Researcher: The target is a DUF551 domain-containing protein from Janthinobacterium, possibly just one domain of it, and the binder is a nanobody.

Target: MSKLIEWAPVVRDTNGSYVHPDLPAIDDGDVENVKKWLQSHGLLMQMVWMKSDAPAMFDSHGDGDPCAIAAWQPAPPAGDDWFLLALHESEDGPVAWFARRAPVAQ

Starting nanobody: DVQLVESGGGSVQAGGSLRLSCAASGKTSYIHLMGWFRQAPGKEREGVAAGHRTRGTTYYADSVKGRFTVSLDNAENTVYLQMNSLKPEDTALYYCAASRNILLISIEPEKYNYWGQGTQVTVSS

Backbone model:
């Protein structure tokens, strides 16, 4: 079976972006393909949007400003054991991807 | 909303070297993968090399491995292509391109969102 993704230290690039080192390259880049891959490895994913998480920061954030997201420390979703998968600027605003292990049956 | 400008093209004898530069401007926080492509007369545009700004990984076409090196200066939003041991078959119009897909590592042209105008590289024997 495939490798297990788990928590890793977050090292953001000069634009404040982050990609988990064990997240594979996916040609289509479609969020649904990422979700399917995570599910096949026993992981759940949720997105946190800066607009919701830090609305004052979002309101002052310049669209596409590389320095804007470096200051953002997104709060994990409700529940335990969430870890960061990715953090980046998107067409719909800055977004963070969190993952955690799906509950074990039994 | 992203502009890419190539420079550094020119004429060189076989065996020589050239260094191409591509500066990105505008909303550069959207671009995560930067790549180099080329098109010779009468041929399809083909991928040469790519560098991922966040992952820090690079990828090369087999025809240029060991001769070309892609590098990134993320602070200046610039990608470089160092071309060594140039051959006449490297003669082409070279394009810089960028992708919004943070997960992508590819040199397939259809995966790229933004394109420069190109800079000519001519290698004579």
């Amino acid at each position: 079976m495939s490798k297990l993704i788990e928590w890793a230290p977050v090292v953001r690039d000069t634009n404040g972006s982050y990609v988990h080192p064990d997240l594979p390259a996916i040609d289509d880049g479609d969020v649904e393909n990422v979700k399917k891959w995570l599910q096949s490895h026993g992981l759940l994913m949720q997105m946190v949007w800066m607009k919701s998480d830090a609305p004052a920061m979002f309101d002052s954030h310049g669209d596409g400003d590389p320095c804007a997201i470096a200051a953002w420390q997104p709060a994990p979703p409700a529940g335990d054991d969430w870890f960061l998968l990715a953090l980046h600027e998107s067409e719909d605003g800055p977004v963070a991807w969190f993952a955690r292990r799906a509950p074990v049956a039994q | 909303d992203v502009q890419l400008v190539e420079s550094g093209g020119g004429s060189v004898q076989a065996g020589g070297s050239l260094r191409l530069s591509c500066a990105a401007s505008g909303k550069t926080s959207y671009i995560h993968l930067m790549g180099w492509f080329r098109q010779a007369p009468g041929k399809e545009r083909e991928g040469v090399a790519a560098g991922h700004r966040t992952r820090g990984t690079t990828y090369y076409a087999d025809s240029v491995k060991g001769r070309f090196t892609v590098s990134l200066d993320n602070a200046e939003n610039t990608v470089y292509l160092q071309m060594n041991s140039l051959k006449p078959e490297d003669t082409a119009l070279y394009y810089c391109a960028a992708s919004r897909n943070i997960l992508l590592i590819s040199i397939e042209p259809e995966k790229y969102n933004y394109w420069g105008q190109g800079t000519q590289v001519t290698v004579s024997s």

What is the site like?

Modeller: It is mostly loops, with acidic stretches at target D27–D28 and E89–E91 and hydrophobic side chains including V19, L23, I26 and W97. Numbering is sequential along each chain, without an antibody scheme. Every structure and binding effect here is computed, not measured. Each round is compared with the parent, the best design so far.

Researcher: What does T54Y+R55V in CDR2 do?

Modeller: Predicted binding is sharply reduced. Binder T54 hydrogen-bonds to target D13 and rests against S17, Y18 and V19, while binder R55 hydrogen-bonds to the target backbone at L23 and P24. The variant has no reliable pose. Tyrosine may be too bulky, and valine cannot make arginine's bonds.

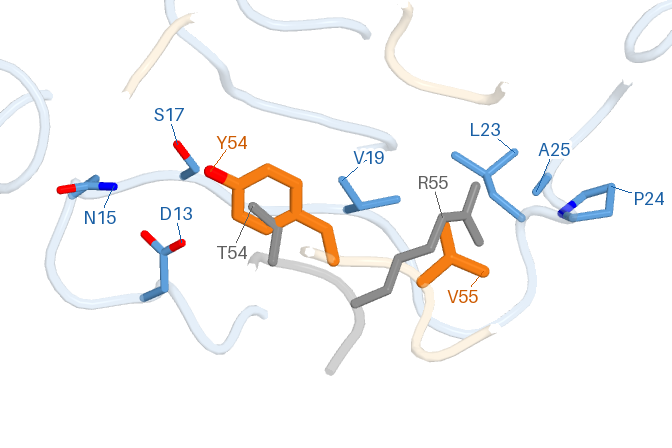
T54Y+R55V near target D13, V19, L23 and P24, with old side chains gray, new ones orange and target residues blue. Dashes in these pictures mark polar contacts in a single prediction; the text goes by what most predictions agree on, which may be fewer bonds.

Researcher: And K111Y in CDR3?

Modeller: Predicted binding is unchanged. Lysine only grazes target D27 and D28, whereas tyrosine lies against D28. Other contacts come and go, including the loss of binder R100's salt bridge to target E91, so gains and losses may cancel.

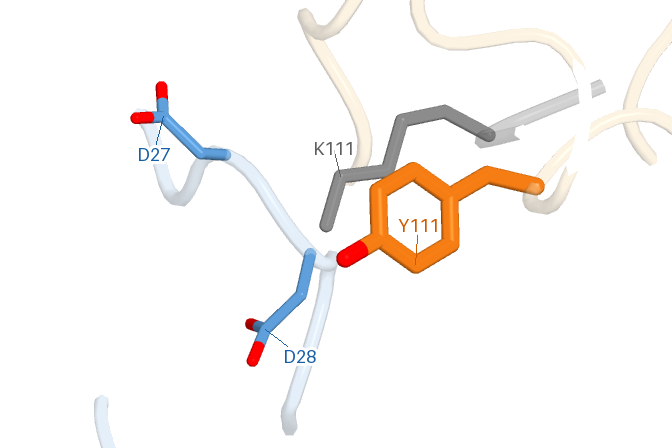
K111Y beside target D27 and D28.

Researcher: How about R55V+E108R?

Modeller: This is a poorer predicted binder, with no dependable pose. Replacing binder E108 in CDR3 should relieve a like charge near target D27, but any benefit may be outweighed by losing R55's hydrogen bonds.

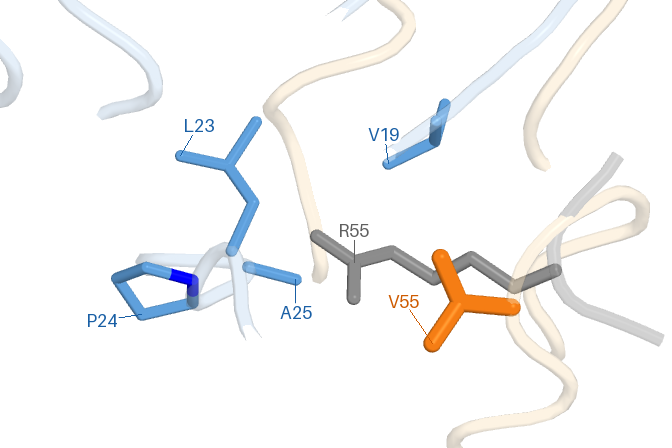
R55V beside target V19, L23, P24 and A25.

Researcher: What about Y30R in CDR1?

Modeller: Predicted binding stays about level. Arginine leans on target E89 as tyrosine does, gaining no salt bridge from its charge.

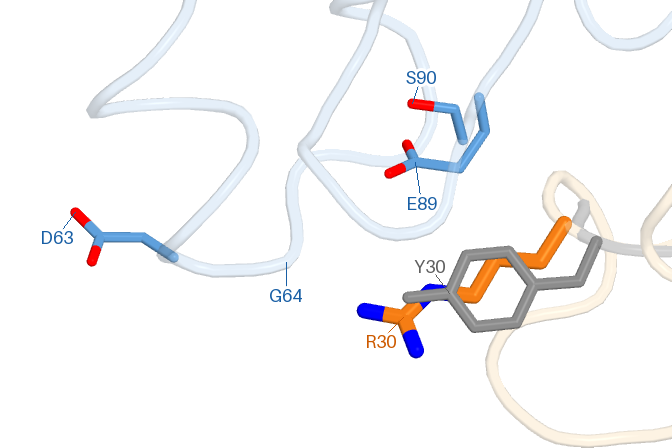
Y30R near target D63, G64, E89 and S90.

Researcher: And Y30V+T54V?

Modeller: Predicted binding is improved, and this becomes the parent. Binder V30 still touches target E89. Binder V54 gives up the bond to target D13 but keeps S17, Y18 and V19, a patch that plausibly suits a nonpolar group of threonine's shape. Binder H32 also gains contact with target H88, and binder I102 with target W97. Neither change can be credited alone.

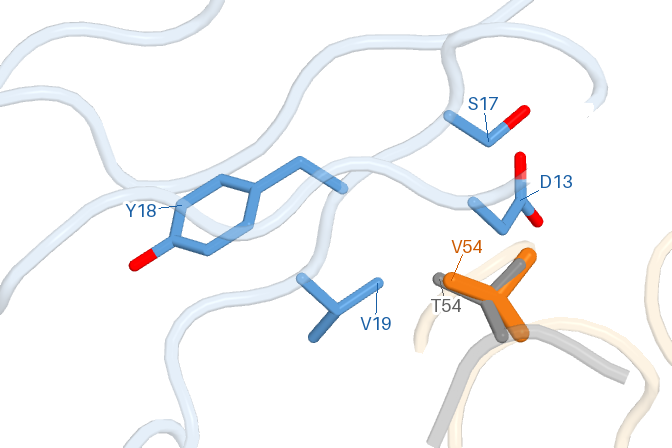
T54V beside target D13, S17, Y18 and V19.

Researcher: What happens with R53Y+V54G in CDR2?

Modeller: The pair is predicted to weaken binding greatly, leaving the pose uncertain. Binder R53 scarcely reaches target D13, whereas V54 covers target S17 to V19. Glycine would empty that space and loosen the loop, though the tyrosine may also contribute.

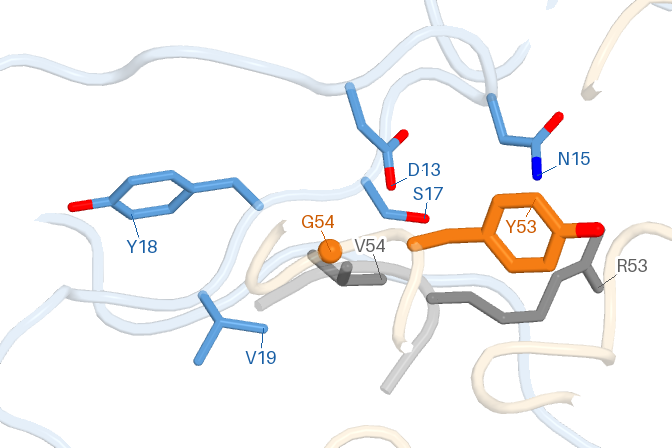
R53Y+V54G near target D13, S17, Y18 and V19.

Researcher: And V30E?

Modeller: It is computed to be unfavorable. Glutamate still touches target E89, placing one acid against another, and the binder loses H32's contact with target H88 and I102's with W97. Repulsion is a likely cause.

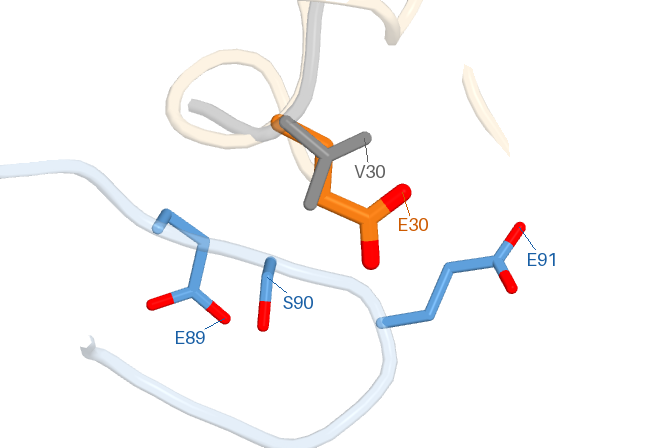
V30E beside target E89, S90 and E91.

Researcher: What does I102S+L103E in CDR3 do?

Modeller: Predicted binding is far weaker, and no clear pose emerges. Binder I102 sits against target V19, H88 and W97, and binder L103 against target L23, I26, V34 and W97. A small polar residue and an acid probably suit this greasy surface badly.

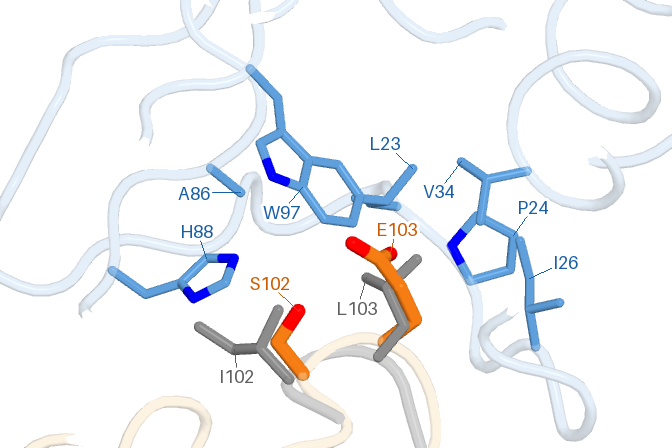
I102S+L103E overlaid on the parent's pose, near target L23, I26, V34, H88 and W97.

Researcher: How does V30I fare?

Modeller: Predicted binding is essentially unchanged. The longer side chain trades contact with target E89 for S90.

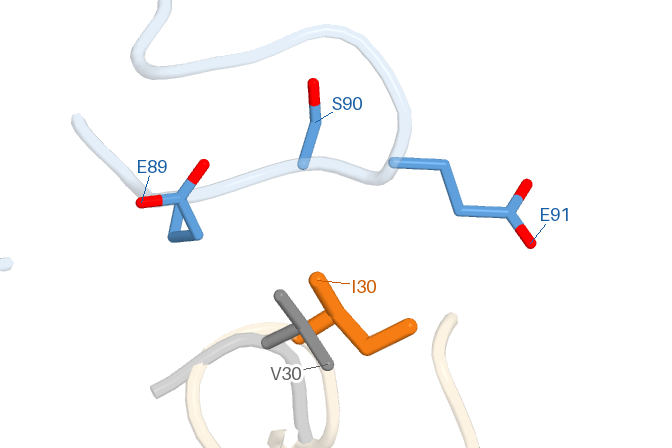
V30I beside target E89, S90 and E91.

Researcher: And K27H in CDR1?

Modeller: It is computed to be neutral. Binder K27 has a salt bridge to target D63 in the starting design, but in this parent it only brushes target E89 and S90. Histidine likewise skims E89, so little seems at stake.

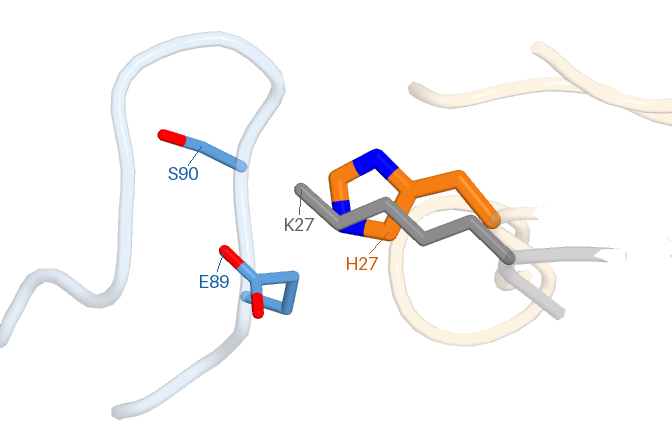
K27H near target E89 and S90.

Researcher: What about R100N in CDR3?

Modeller: Predicted binding holds steady. Asparagine loses the salt bridge to target E91 and hardly reaches it, but binder Y114 gains a hydrogen bond to E91, which may compensate.

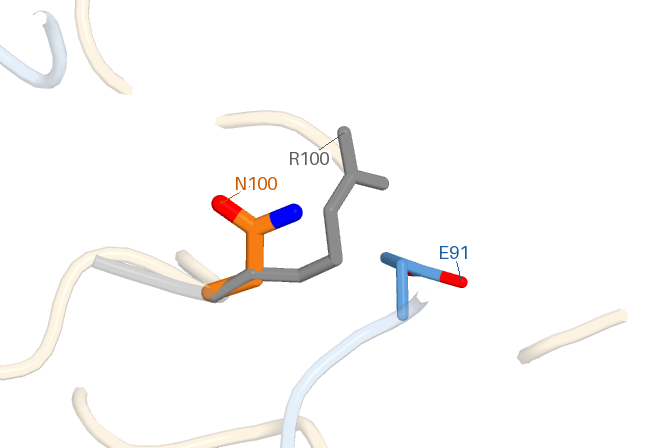
R100N near target E91.

Researcher: And H32Y+R55L?

Modeller: This is a much poorer predicted binder, without a trustworthy pose. Binder H32, in CDR1, rests on target H88 and hydrogen-bonds to the E89 backbone. Tyrosine may not fit there, and leucine cannot replace R55's hydrogen bonds.

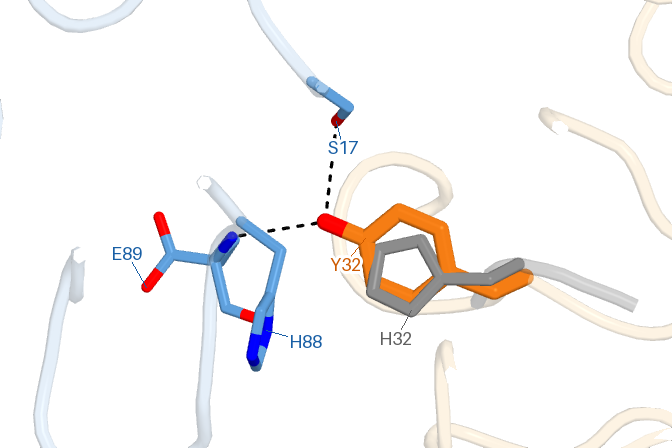
H32Y beside target S17, H88 and E89.

Researcher: What does S29G+L103N do?

Modeller: Predicted binding is about the same. Glycine in CDR1 gives up most of serine's contact with target E89. Binder N103 loses packing against target L23, I26 and W97, but keeps V34 and the backbone bond to I26. It also hydrogen-bonds to the target P24 backbone, which R55 releases. A neutral polar residue with a bonding partner seems tolerable here.

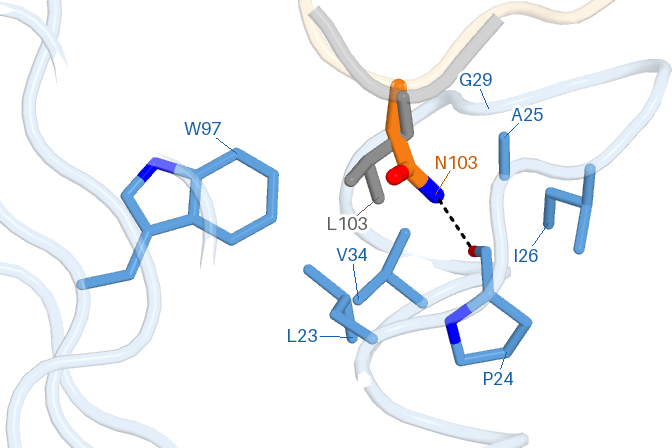
L103N among target L23, P24, I26, V34 and W97.

Researcher: And L103V+K111R?

Modeller: Predicted binding is again unchanged. The shorter valine keeps target I26 and W97 and adds A25, but loses L23 and V34. Binder R111 forms a salt bridge with target D27, and binder E108 no longer crowds that acid. Better electrostatics may offset reduced packing.

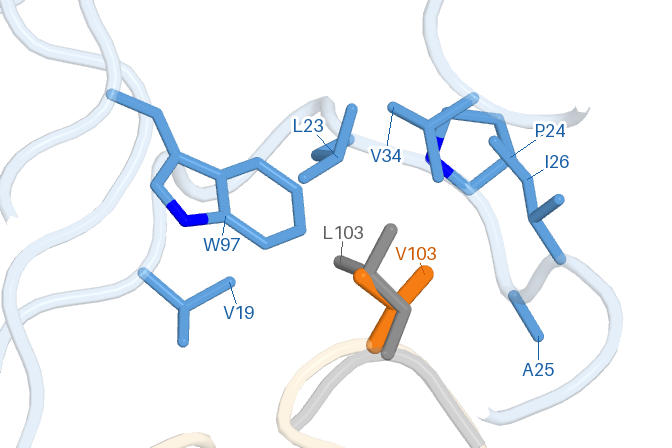
L103V near target L23, A25, I26, V34 and W97.

Researcher: How about S29H+R55A?

Modeller: The combination is computed to be strongly unfavorable, and its pose is unresolved. Alanine cannot reach the target backbone as R55 does, and histidine adds bulk where binder S29 meets target E89. Either could matter.

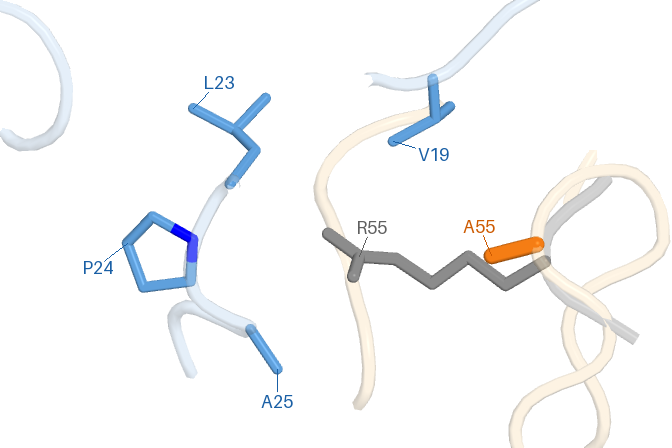
R55A near target V19, L23, P24 and A25.

Researcher: And V30I+I105L?

Modeller: Predicted binding is stronger, so both changes enter the parent. Binder I30 now touches both target E89 and S90. In CDR3, binder I105 rests on target A25, while leucine only grazes A25 and D27. Since V30I alone is neutral, the gain suggests I105L or the pairing, though the contacts do not clearly explain it.

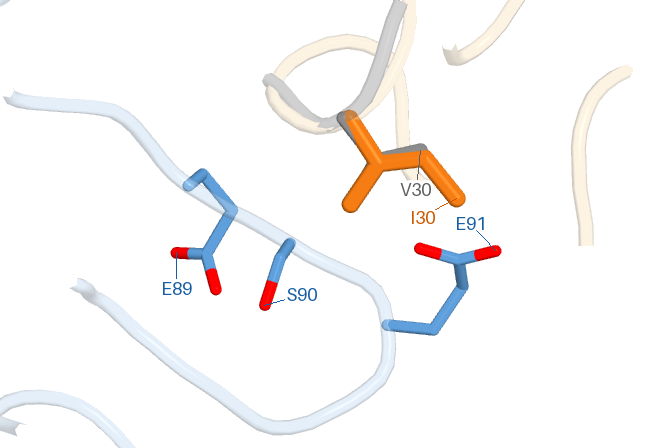
V30I beside target E89, S90 and E91.

Researcher: What happens with N101S in CDR3?

Modeller: It is predicted to strengthen binding and is carried forward. Asparagine hydrogen-bonds to the target D27 backbone, while serine makes only faint contact with D28 and G29. However, the backbones of binder I102 and L103 now hydrogen-bond to target D28. L103 loses its backbone bond to target I26, and binder E108 is no longer close to target D27. The smaller residue may make room for D28 to meet the loop's main chain.

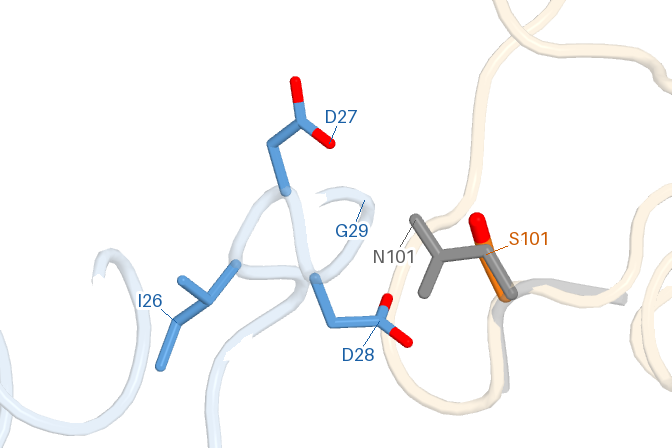
N101S near target I26, D27, D28 and G29.

Researcher: And R55V by itself?

Modeller: Predicted binding is reduced. Valine keeps contact with target V19 but loses the hydrogen bonds to the L23 and P24 backbone. This isolates a cost of replacing R55, which probably contributes to the earlier losses involving it.

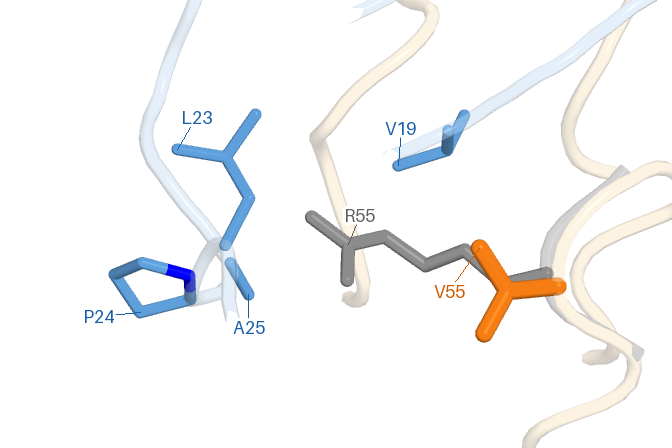
R55V near target V19, L23, P24 and A25.

Researcher: What about I102S+L104R in CDR3?

Modeller: Predicted binding is much weaker, with no convincing pose. Binder L104 lies against target D27, and both residues bond to target D28 through their backbones. Arginine might seem suited to those acids, but serine would strip away I102's packing against target V19, H88 and W97. I102S is the likelier cause, though it never appears alone.

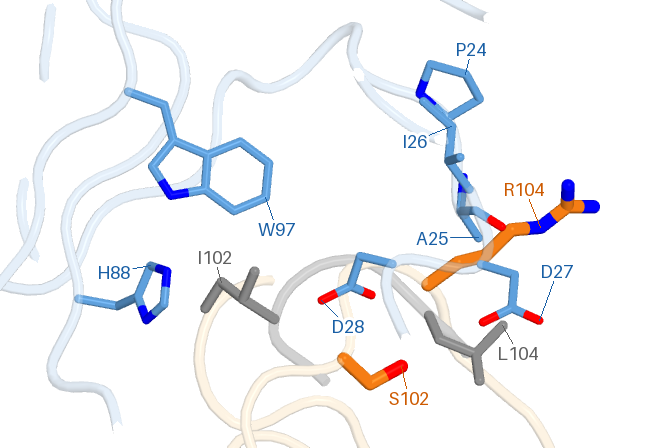
I102S+L104R overlaid on the parent's pose, near target D27, D28, H88 and W97.

Researcher: Which design is best overall?

Modeller: The one with Y30I+T54V+N101S+I105L. Its predicted binding is far stronger than the starting design's, and its modelled interface is confident.

Final nanobody: DVQLVESGGGSVQAGGSLRLSCAASGKTSIIHLMGWFRQAPGKEREGVAAGHRVRGTTYYADSVKGRFTVSLDNAENTVYLQMNSLKPEDTALYYCAASRSILLLSIEPEKYNYWGQGTQVTVSS

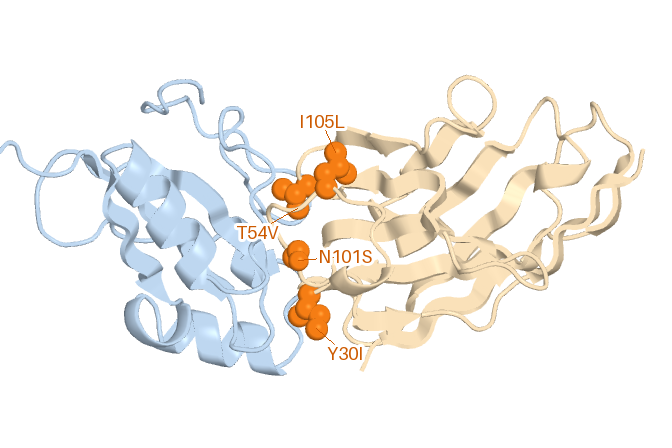
The final complex, with the target pale blue, the binder pale orange and side chains that differ from the start as orange spheres.

Researcher: What does this target want from a binder?

Modeller: The predictions favor hydrophobic packing combined with hydrogen bonds involving the backbone. In CDR3, that means a hydrophobic residue at binder 102 against target V19, H88 and W97, and a small serine at 101, with the main chain of 102 to 104 bonding to target D28. Leucine at binder 103 packs widely, although valine and asparagine are tolerated in paired changes.

In CDR2, they favor a compact, branched residue at binder 54 and arginine at 55, reaching the target backbone at L23 and P24. In CDR1, the best design has isoleucine at binder 30 and keeps H32 bonded to the target E89 backbone. Binder R100 and K111 form salt bridges with target E91 and D27, but both appear replaceable.

The predictions argue against an acid at binder 30 and against trading R55 for a nonpolar residue. Less certainly, because these come only in pairs, they disfavor serine at 102, glutamate at 103, tyrosine at 32, and tyrosine or glycine at 54.